# Substitutions in a nanobody against a bS18 acetyltransferase

The target, [ribosomal protein bS18]-alanine N-acetyltransferase from Roseobacteraceae: MTPADMAALHARCFPDRPWDEAEFSQLLDQSNIVAVTAPFGFALASLIAPEAEILTVAVAPDQRRKGIAQDLFRTLWSKIEQREITTVFLEVAADNTPALKLYDSLNFQEVGRRKAYYARQGTPAQDALVLRCELT

The starting binder, a 115-residue nanobody (VHH): QVQLQESGGGLVQAGGSLRLSCAASGSSISLFITTWYRQAPGKQREWVATMYTGGSTYYASSVEGRFTLSRDNAKNTVYLQMNSLKPEDTAVYYCNLLRGRGDYWGQGTQVTVSS

Computed backbone of the complex, before any changes:
Amino acid sequence: MTPADMAALHARCFPDRPWDEAEFSQLLDQSNIVAVTAPFGFALASLIAPEAEILTVAVAPDQRRKGIAQDLFRTLWSKIEQREITTVFLEVAADNTPALKLYDSLNFQEVGRRKAYYARQGTPAQDALVLRCELT
Amino acid sequence: QVQLQESGGGLVQAGGSLRLSCAASGSSISLFITTWYRQAPGKQREWVATMYTGGSTYYASSVEGRFTLSRDNAKNTVYLQMNSLKPEDTAVYYCNLLRGRGDYWGQGTQVTVSS
């Protein structure tokens, strides 16, 4: 999966603010960035012991509900085991119900909230949730 | 401006073969993720096969071993070779090209497999 493939998949998942090919290329050049890939999806994480941050997860919309995201996270956890990481964080929009359900199933818990993080003209701003998973 | 045209559909007997074409203009087809979908009457659209920009290919389990993707950069075309066709392969086949925000569709080509 090339940076171009990642940008195309990301744009289908996040049409309001897709990351472009140059952004993915720059991220993948950094030694702390780990990518995991599947035929229809990918995840990027920053691994800086003792913490990891999930930067993005993208699964092709027509391939959802087939366990691809769960498989991506399983592979990602195996890479995390090669580092001295005890805690994984992510941020997610509070109205992203499918992602929240997935993260709950992966033992993520809300540990913070940024009120009105996504300001929008003419509509209520959206909160960002900070989720944490403890690796014990 | 990116445009694409599908071709190669038709009527064929069970066990026969067809080759579908997805021809692009306005940009190199090698810059796009190319995906084939199909839709039979009364059914939802179904993923068939995908070629990523690096040339990796993936197939739905129902067609794996029978269908093959290939790319000819000189003709700016992605092919779907369909062998050992079955009546259940009868559908309208659609080509999709993805790059960044670009999401391009053809009009579809009818494939009919008779017994």

The site includes a target helix bearing Asp5, Ala8 and Arg12, with loops around Pro18, Phe40 and Asp62. The binder's CDR1 meets the helix, CDR2 spans Asp5, Pro39 and Phe40, and CDR3 reaches Arg12 and Pro18. Numbering is sequential along each chain and follows no antibody scheme.

Every structure and effect on binding here is computed rather than measured. Each design is compared with the reference, the best design so far, which is initially the starting binder.

## Thr53 to Ser

Q: Suppose we are weighing an order for Thr53 to Ser. Is it predicted to bind better or worse than the reference?

A: Worse; predicted binding drops. In CDR2, Thr53 hydrogen-bonds to target Thr2 and Asp5 and rests against Asp5. Serine keeps the hydrogen bonds but loses that packing, while binder Ile33 gains contact with target Leu9. Threonine's methyl group therefore seems to contribute to the fit.

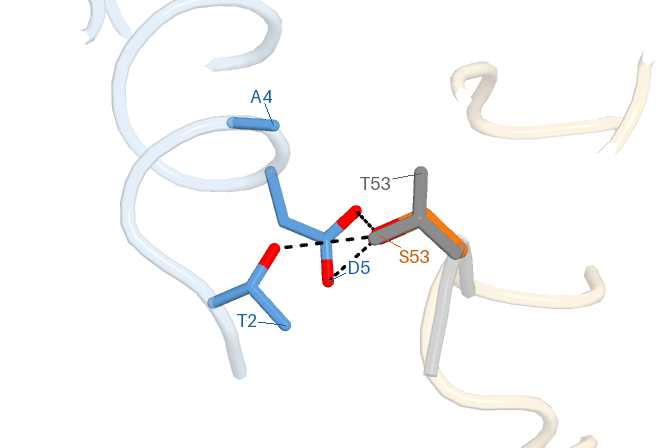
Thr53 to Ser beside target Thr2, Ala4 and Asp5, with the old side chain gray, the new one orange and target residues blue. The close-ups each come from a single predicted structure, whose polar contacts are dashed; the description keeps to bonds found in a majority of the models.

## Ile33 to Leu

Q: What is the expected affinity change for Ile33 to Leu?

A: A large predicted decrease. Ile33, in CDR1, lies against Asp5 and Ala8 of the target helix, but with leucine the binder cannot be placed reliably. Since the two residues are isomers, the position of the branch may be what matters.

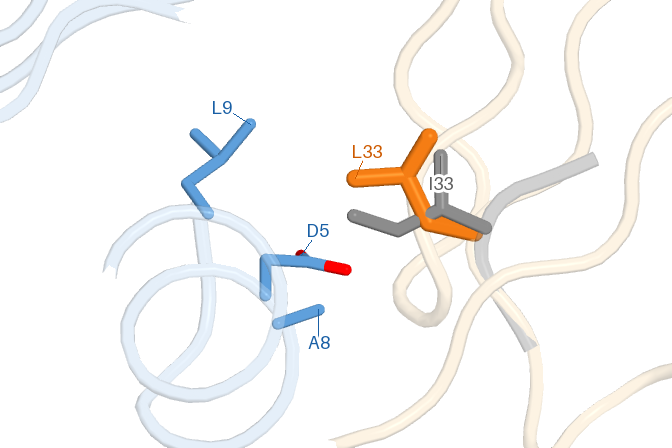
Ile33 to Leu near target Asp5, Ala8 and Leu9.

## Ile33 to Asn

Q: If we change Ile33 to Asn, does binding suffer?

A: Yes, predicted binding suffers badly. No dependable complex emerges to show what replaces isoleucine's helix contacts. Asparagine is polar and, like leucine, lacks a branch at the beta carbon, suggesting that this patch prefers isoleucine's particular nonpolar shape.

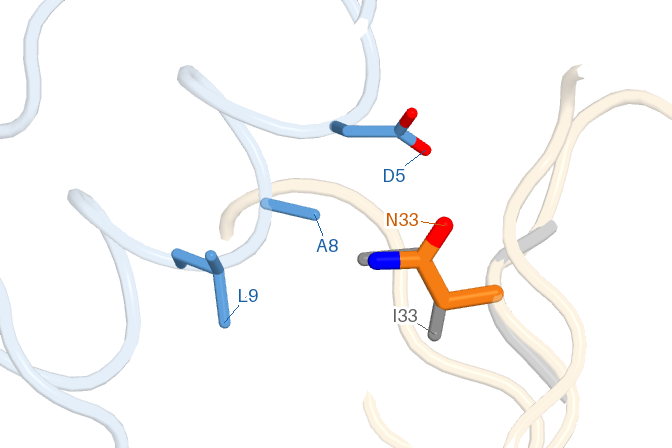
Ile33 to Asn, laid onto the reference pose, with target Asp5, Ala8 and Leu9.

## Thr53 to Arg

Q: What does Thr53 to Arg do to target engagement?

A: Much weaker engagement is predicted. The binder's position becomes uncertain, even though arginine could in principle pair with target Asp5. Its long side chain probably cannot reproduce threonine's close fit against target Thr2 and Asp5.

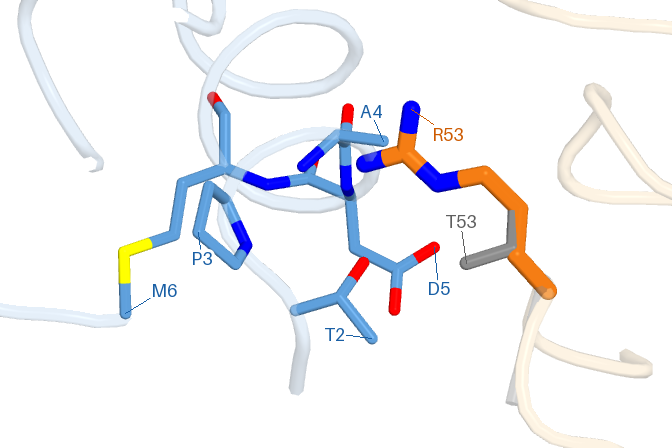
Thr53 to Arg, overlaid on the reference pose, with target Thr2 through Met6.

## Tyr58 to Leu

Q: Does binding survive Tyr58 to Leu intact?

A: No, it is predicted to weaken sharply. The ring of Tyr58, in CDR2, sits against target Pro39 and Phe40, whereas the leucine design has no trustworthy bound arrangement. Being hydrophobic is apparently not enough here.

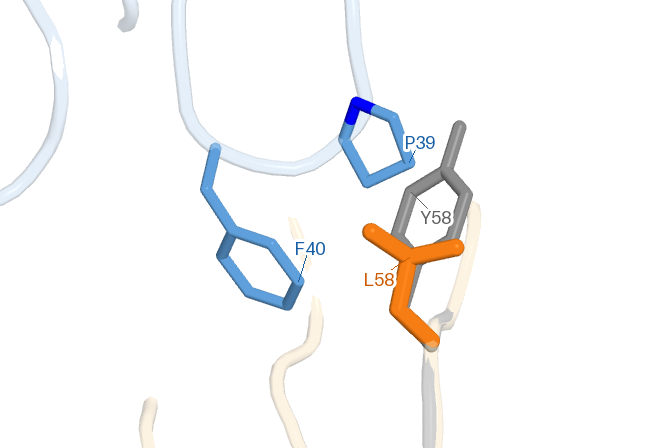
Tyr58 to Leu, placed on the reference pose, with target Pro39 and Phe40.

## Gly100 to Ile

Q: Is Gly100 to Ile positive, negative or null for affinity?

A: Negative, by prediction. Gly100, in CDR3, only grazes target Ala7, Ala8 and Ala11. Isoleucine settles against target Ala7 and Asp20, and binder Asp103 gains a salt bridge to target Arg12. However, binder Arg101 loses its hydrogen bond to the target's Pro15 backbone and its contact with Pro18. The gains may be too small to repay that rearrangement.

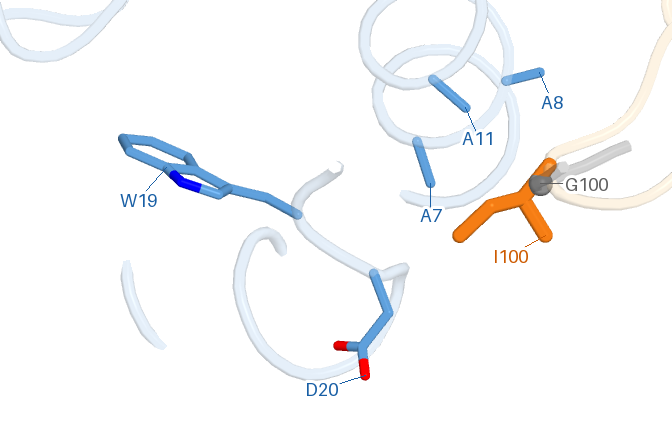
Gly100 to Ile among target Ala7, Ala8, Ala11, Trp19 and Asp20.

## Arg101 to Trp

Q: Should we expect Arg101 to Trp to bind better or worse than the reference?

A: Far worse; computed binding drops steeply. Arg101, in CDR3, hydrogen-bonds to the target's Pro15 backbone and leans on Pro18. Tryptophan leaves the docking unresolved. Aromatic rings often suit proline, but this one may lack arginine's flexible reach.

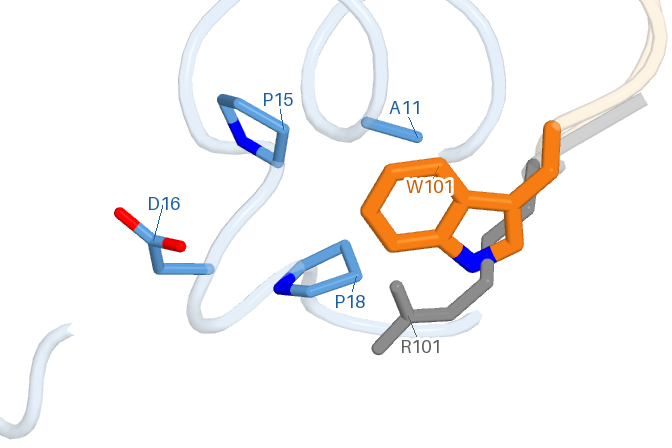
Arg101 to Trp near target Ala11, Pro15, Asp16 and Pro18.

## Arg101 to Asn

Q: How is affinity expected to change with Arg101 to Asn?

A: A large decrease is expected. The modelled complex is too uncertain to yield contacts. Asparagine can donate hydrogen bonds, but it is uncharged and perhaps too short to reach target Pro15 and Pro18 as arginine does.

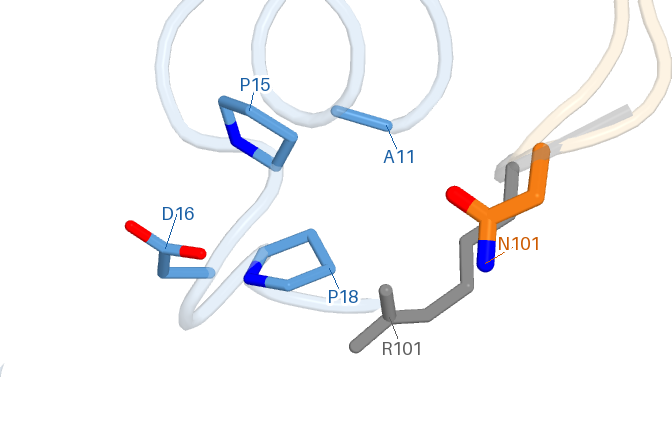
Arg101 to Asn beside target Pro15, Asp16 and Pro18.

## Arg99 to Tyr

Q: Would binding suffer from Arg99 to Tyr?

A: Yes, severely, according to the prediction. Arg99, in CDR3, merely brushes target Ala8 and Glu21, yet with tyrosine the binder finds no convincing placement. Such light contacts do not explain so large a loss.

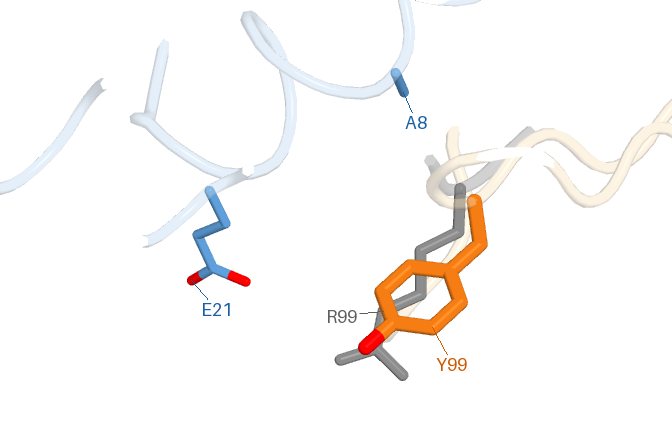
Arg99 to Tyr with target Ala8 and Glu21.

## Tyr58 to Thr

Q: What follows for target engagement from Tyr58 to Thr?

A: Modelled engagement is much weaker. No reliable pose remains. A small side chain probably cannot cover target Pro39 and Phe40 as tyrosine does, and threonine holds its hydroxyl much closer to the backbone.

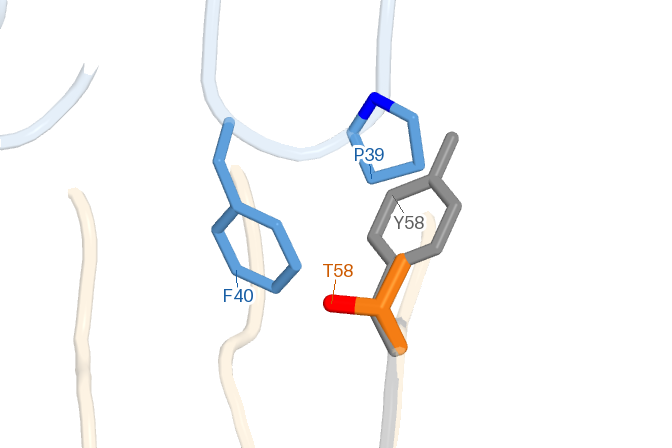
Tyr58 to Thr, laid onto the reference pose, with target Pro39 and Phe40.

## Tyr58 to Phe

Q: Does binding come through Tyr58 to Phe intact?

A: No, predicted binding weakens greatly. Phenylalanine retains the ring that meets target Pro39 and Phe40, yet the binder's orientation becomes doubtful. This implicates the missing hydroxyl, although Tyr58 shows no hydrogen bond to the target, so the contacts leave the result unexplained.

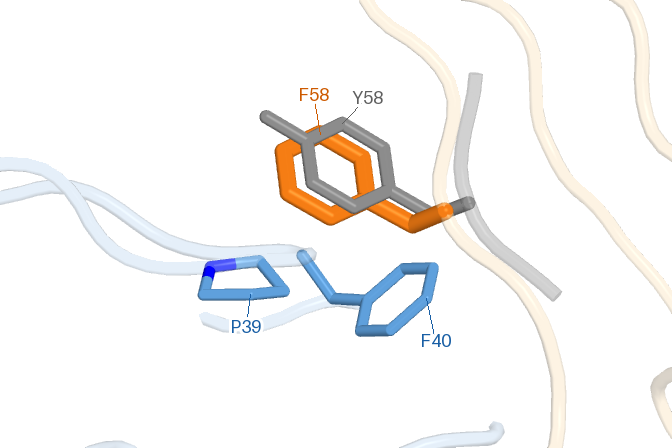
Tyr58 to Phe beside target Pro39 and Phe40.

## Arg101 to Leu

Q: How does Arg101 to Leu rate for affinity: positive, negative or null?

A: Strongly negative in the prediction. No clear binding mode appears. Leucine might touch target Pro18, but its side chain cannot hydrogen-bond to Pro15. Taken with tryptophan and asparagine, it suggests that this reference depends on arginine's combination of length, charge and hydrogen bonding.

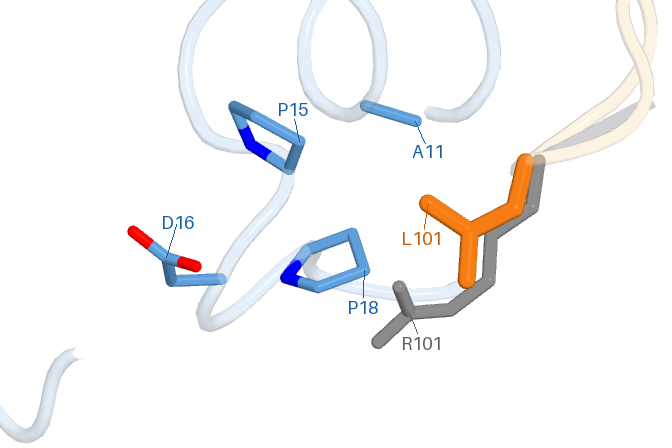
Arg101 to Leu near target Pro15, Asp16 and Pro18.

## Tyr58 to Val

Q: If we order Tyr58 to Val, do we expect better or worse binding than the reference?

A: Far worse binding is predicted. The complex is again poorly defined. Valine is short and branched, so it is presumably a poor substitute for tyrosine's broad face against target Pro39 and Phe40.

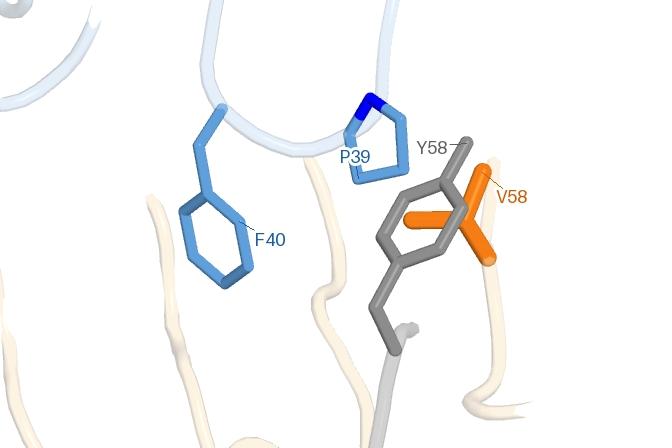
Tyr58 to Val, overlaid on the reference pose, with target Pro39 and Phe40.

## Gly100 to Leu

Q: What change in affinity should Gly100 to Leu bring?

A: A large computed decrease. Glycine sits lightly beside the target's helix alanines, while leucine gives no credible docking. As with isoleucine, a branched aliphatic group may disturb CDR3 without fitting well enough to compensate.

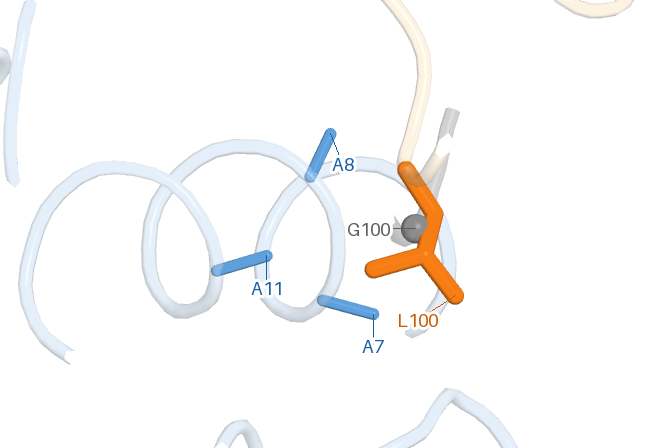
Gly100 to Leu with target Ala7, Ala8 and Ala11.

## Gly100 to Phe

Q: If we change Gly100 to Phe, does binding suffer?

A: No, predicted binding improves. Where glycine hardly reaches the target, phenylalanine contacts Ala7 and Ala11 on the helix and Pro18, Trp19 and Asp20 in the following loop. Binder Ile33 also picks up target Leu9.

Binder Arg101 loses its contacts with target Pro15 and Pro18, just as it does beside Ile100, but the flat ring plausibly covers enough surface to outweigh the loss. This design becomes the reference, and Phe100 is carried forward.

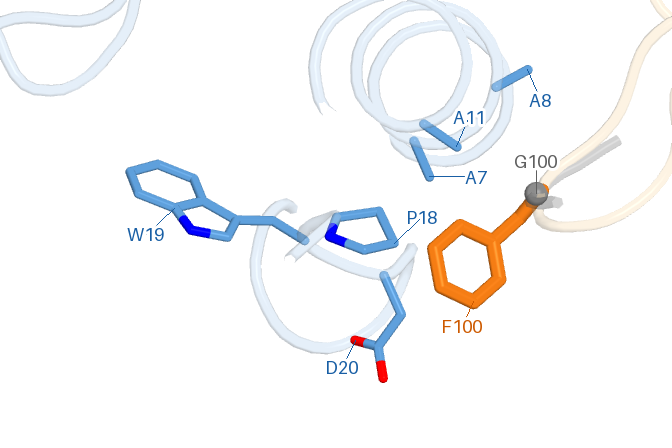
Gly100 to Phe among target Ala7, Ala8, Ala11, Pro18, Trp19 and Asp20.

## Thr50 to Leu

Q: With Phe100 in place, what does Thr50 to Leu do to target engagement?

A: Much stronger engagement is predicted. Both residues at this CDR2 position touch target Phe40, but leucine's larger, nonpolar side chain probably suits that ring better. Nearby, binder Trp47 gains contact with target Pro39, while binder Tyr52 meets target Leu9 and hydrogen-bonds to the backbone of target Ala38. Part of the benefit may thus come from better seating of the neighbors. Leu50 is kept.

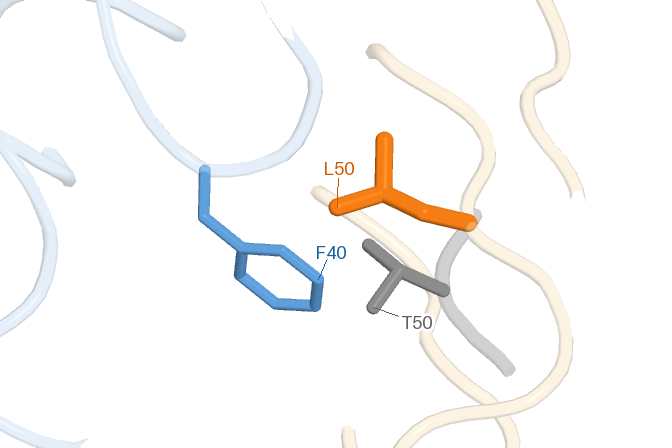
Thr50 to Leu beside target Phe40.

## What this target wants from a binder

The best design combines Gly100 to Phe with Thr50 to Leu. Its interface is modelled with confidence, and its predicted binding is far better than the starting binder's.

Its sequence: QVQLQESGGGLVQAGGSLRLSCAASGSSISLFITTWYRQAPGKQREWVALMYTGGSTYYASSVEGRFTLSRDNAKNTVYLQMNSLKPEDTAVYYCNLLRFRGDYWGQGTQVTVSS

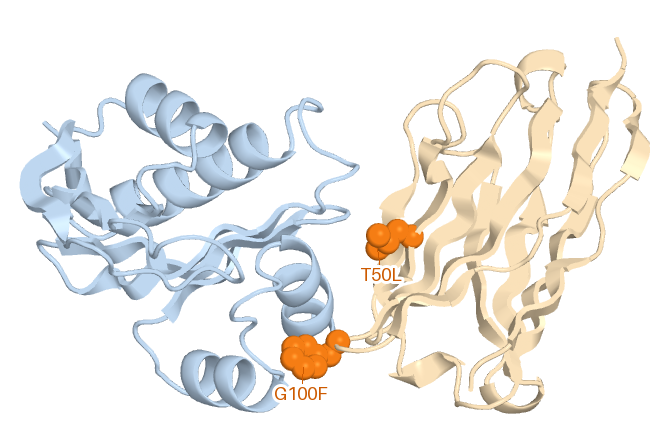
The whole final complex, with the target pale blue, the binder pale orange, and the substituted Leu50 and Phe100 side chains as orange spheres.

The predictions favor a hydrophobic and aromatic cradle around target Pro39 and Phe40, formed by binder Thr35, Tyr37, Trp47, Leu50 and Tyr58. Leucine is preferred to threonine at position 50, and tyrosine to every replacement tried at 58, even phenylalanine. Binder Tyr52 links this region to the helix, hydrogen-bonding to the target backbone at Ala38 and Phe40 while touching Asp5 and Leu9.

Along the helix, they favor beta-branched residues: binder Ile33 against target Asp5 and Leu9, and binder Thr53 for hydrogen bonds to target Thr2 and Asp5 together with close packing. Binder Leu98 covers target Ala8 and Arg12, though it is never varied. At binder position 100, the preference is for an aromatic ring spanning the helix and the target's Pro18 loop.

The predictions argue against isoleucine or leucine at position 100, and against assuming that conservative substitutions at 33, 53 or 58 are safe. They also favor keeping binder Arg99 and Arg101, although replacements there are examined only with glycine at position 100.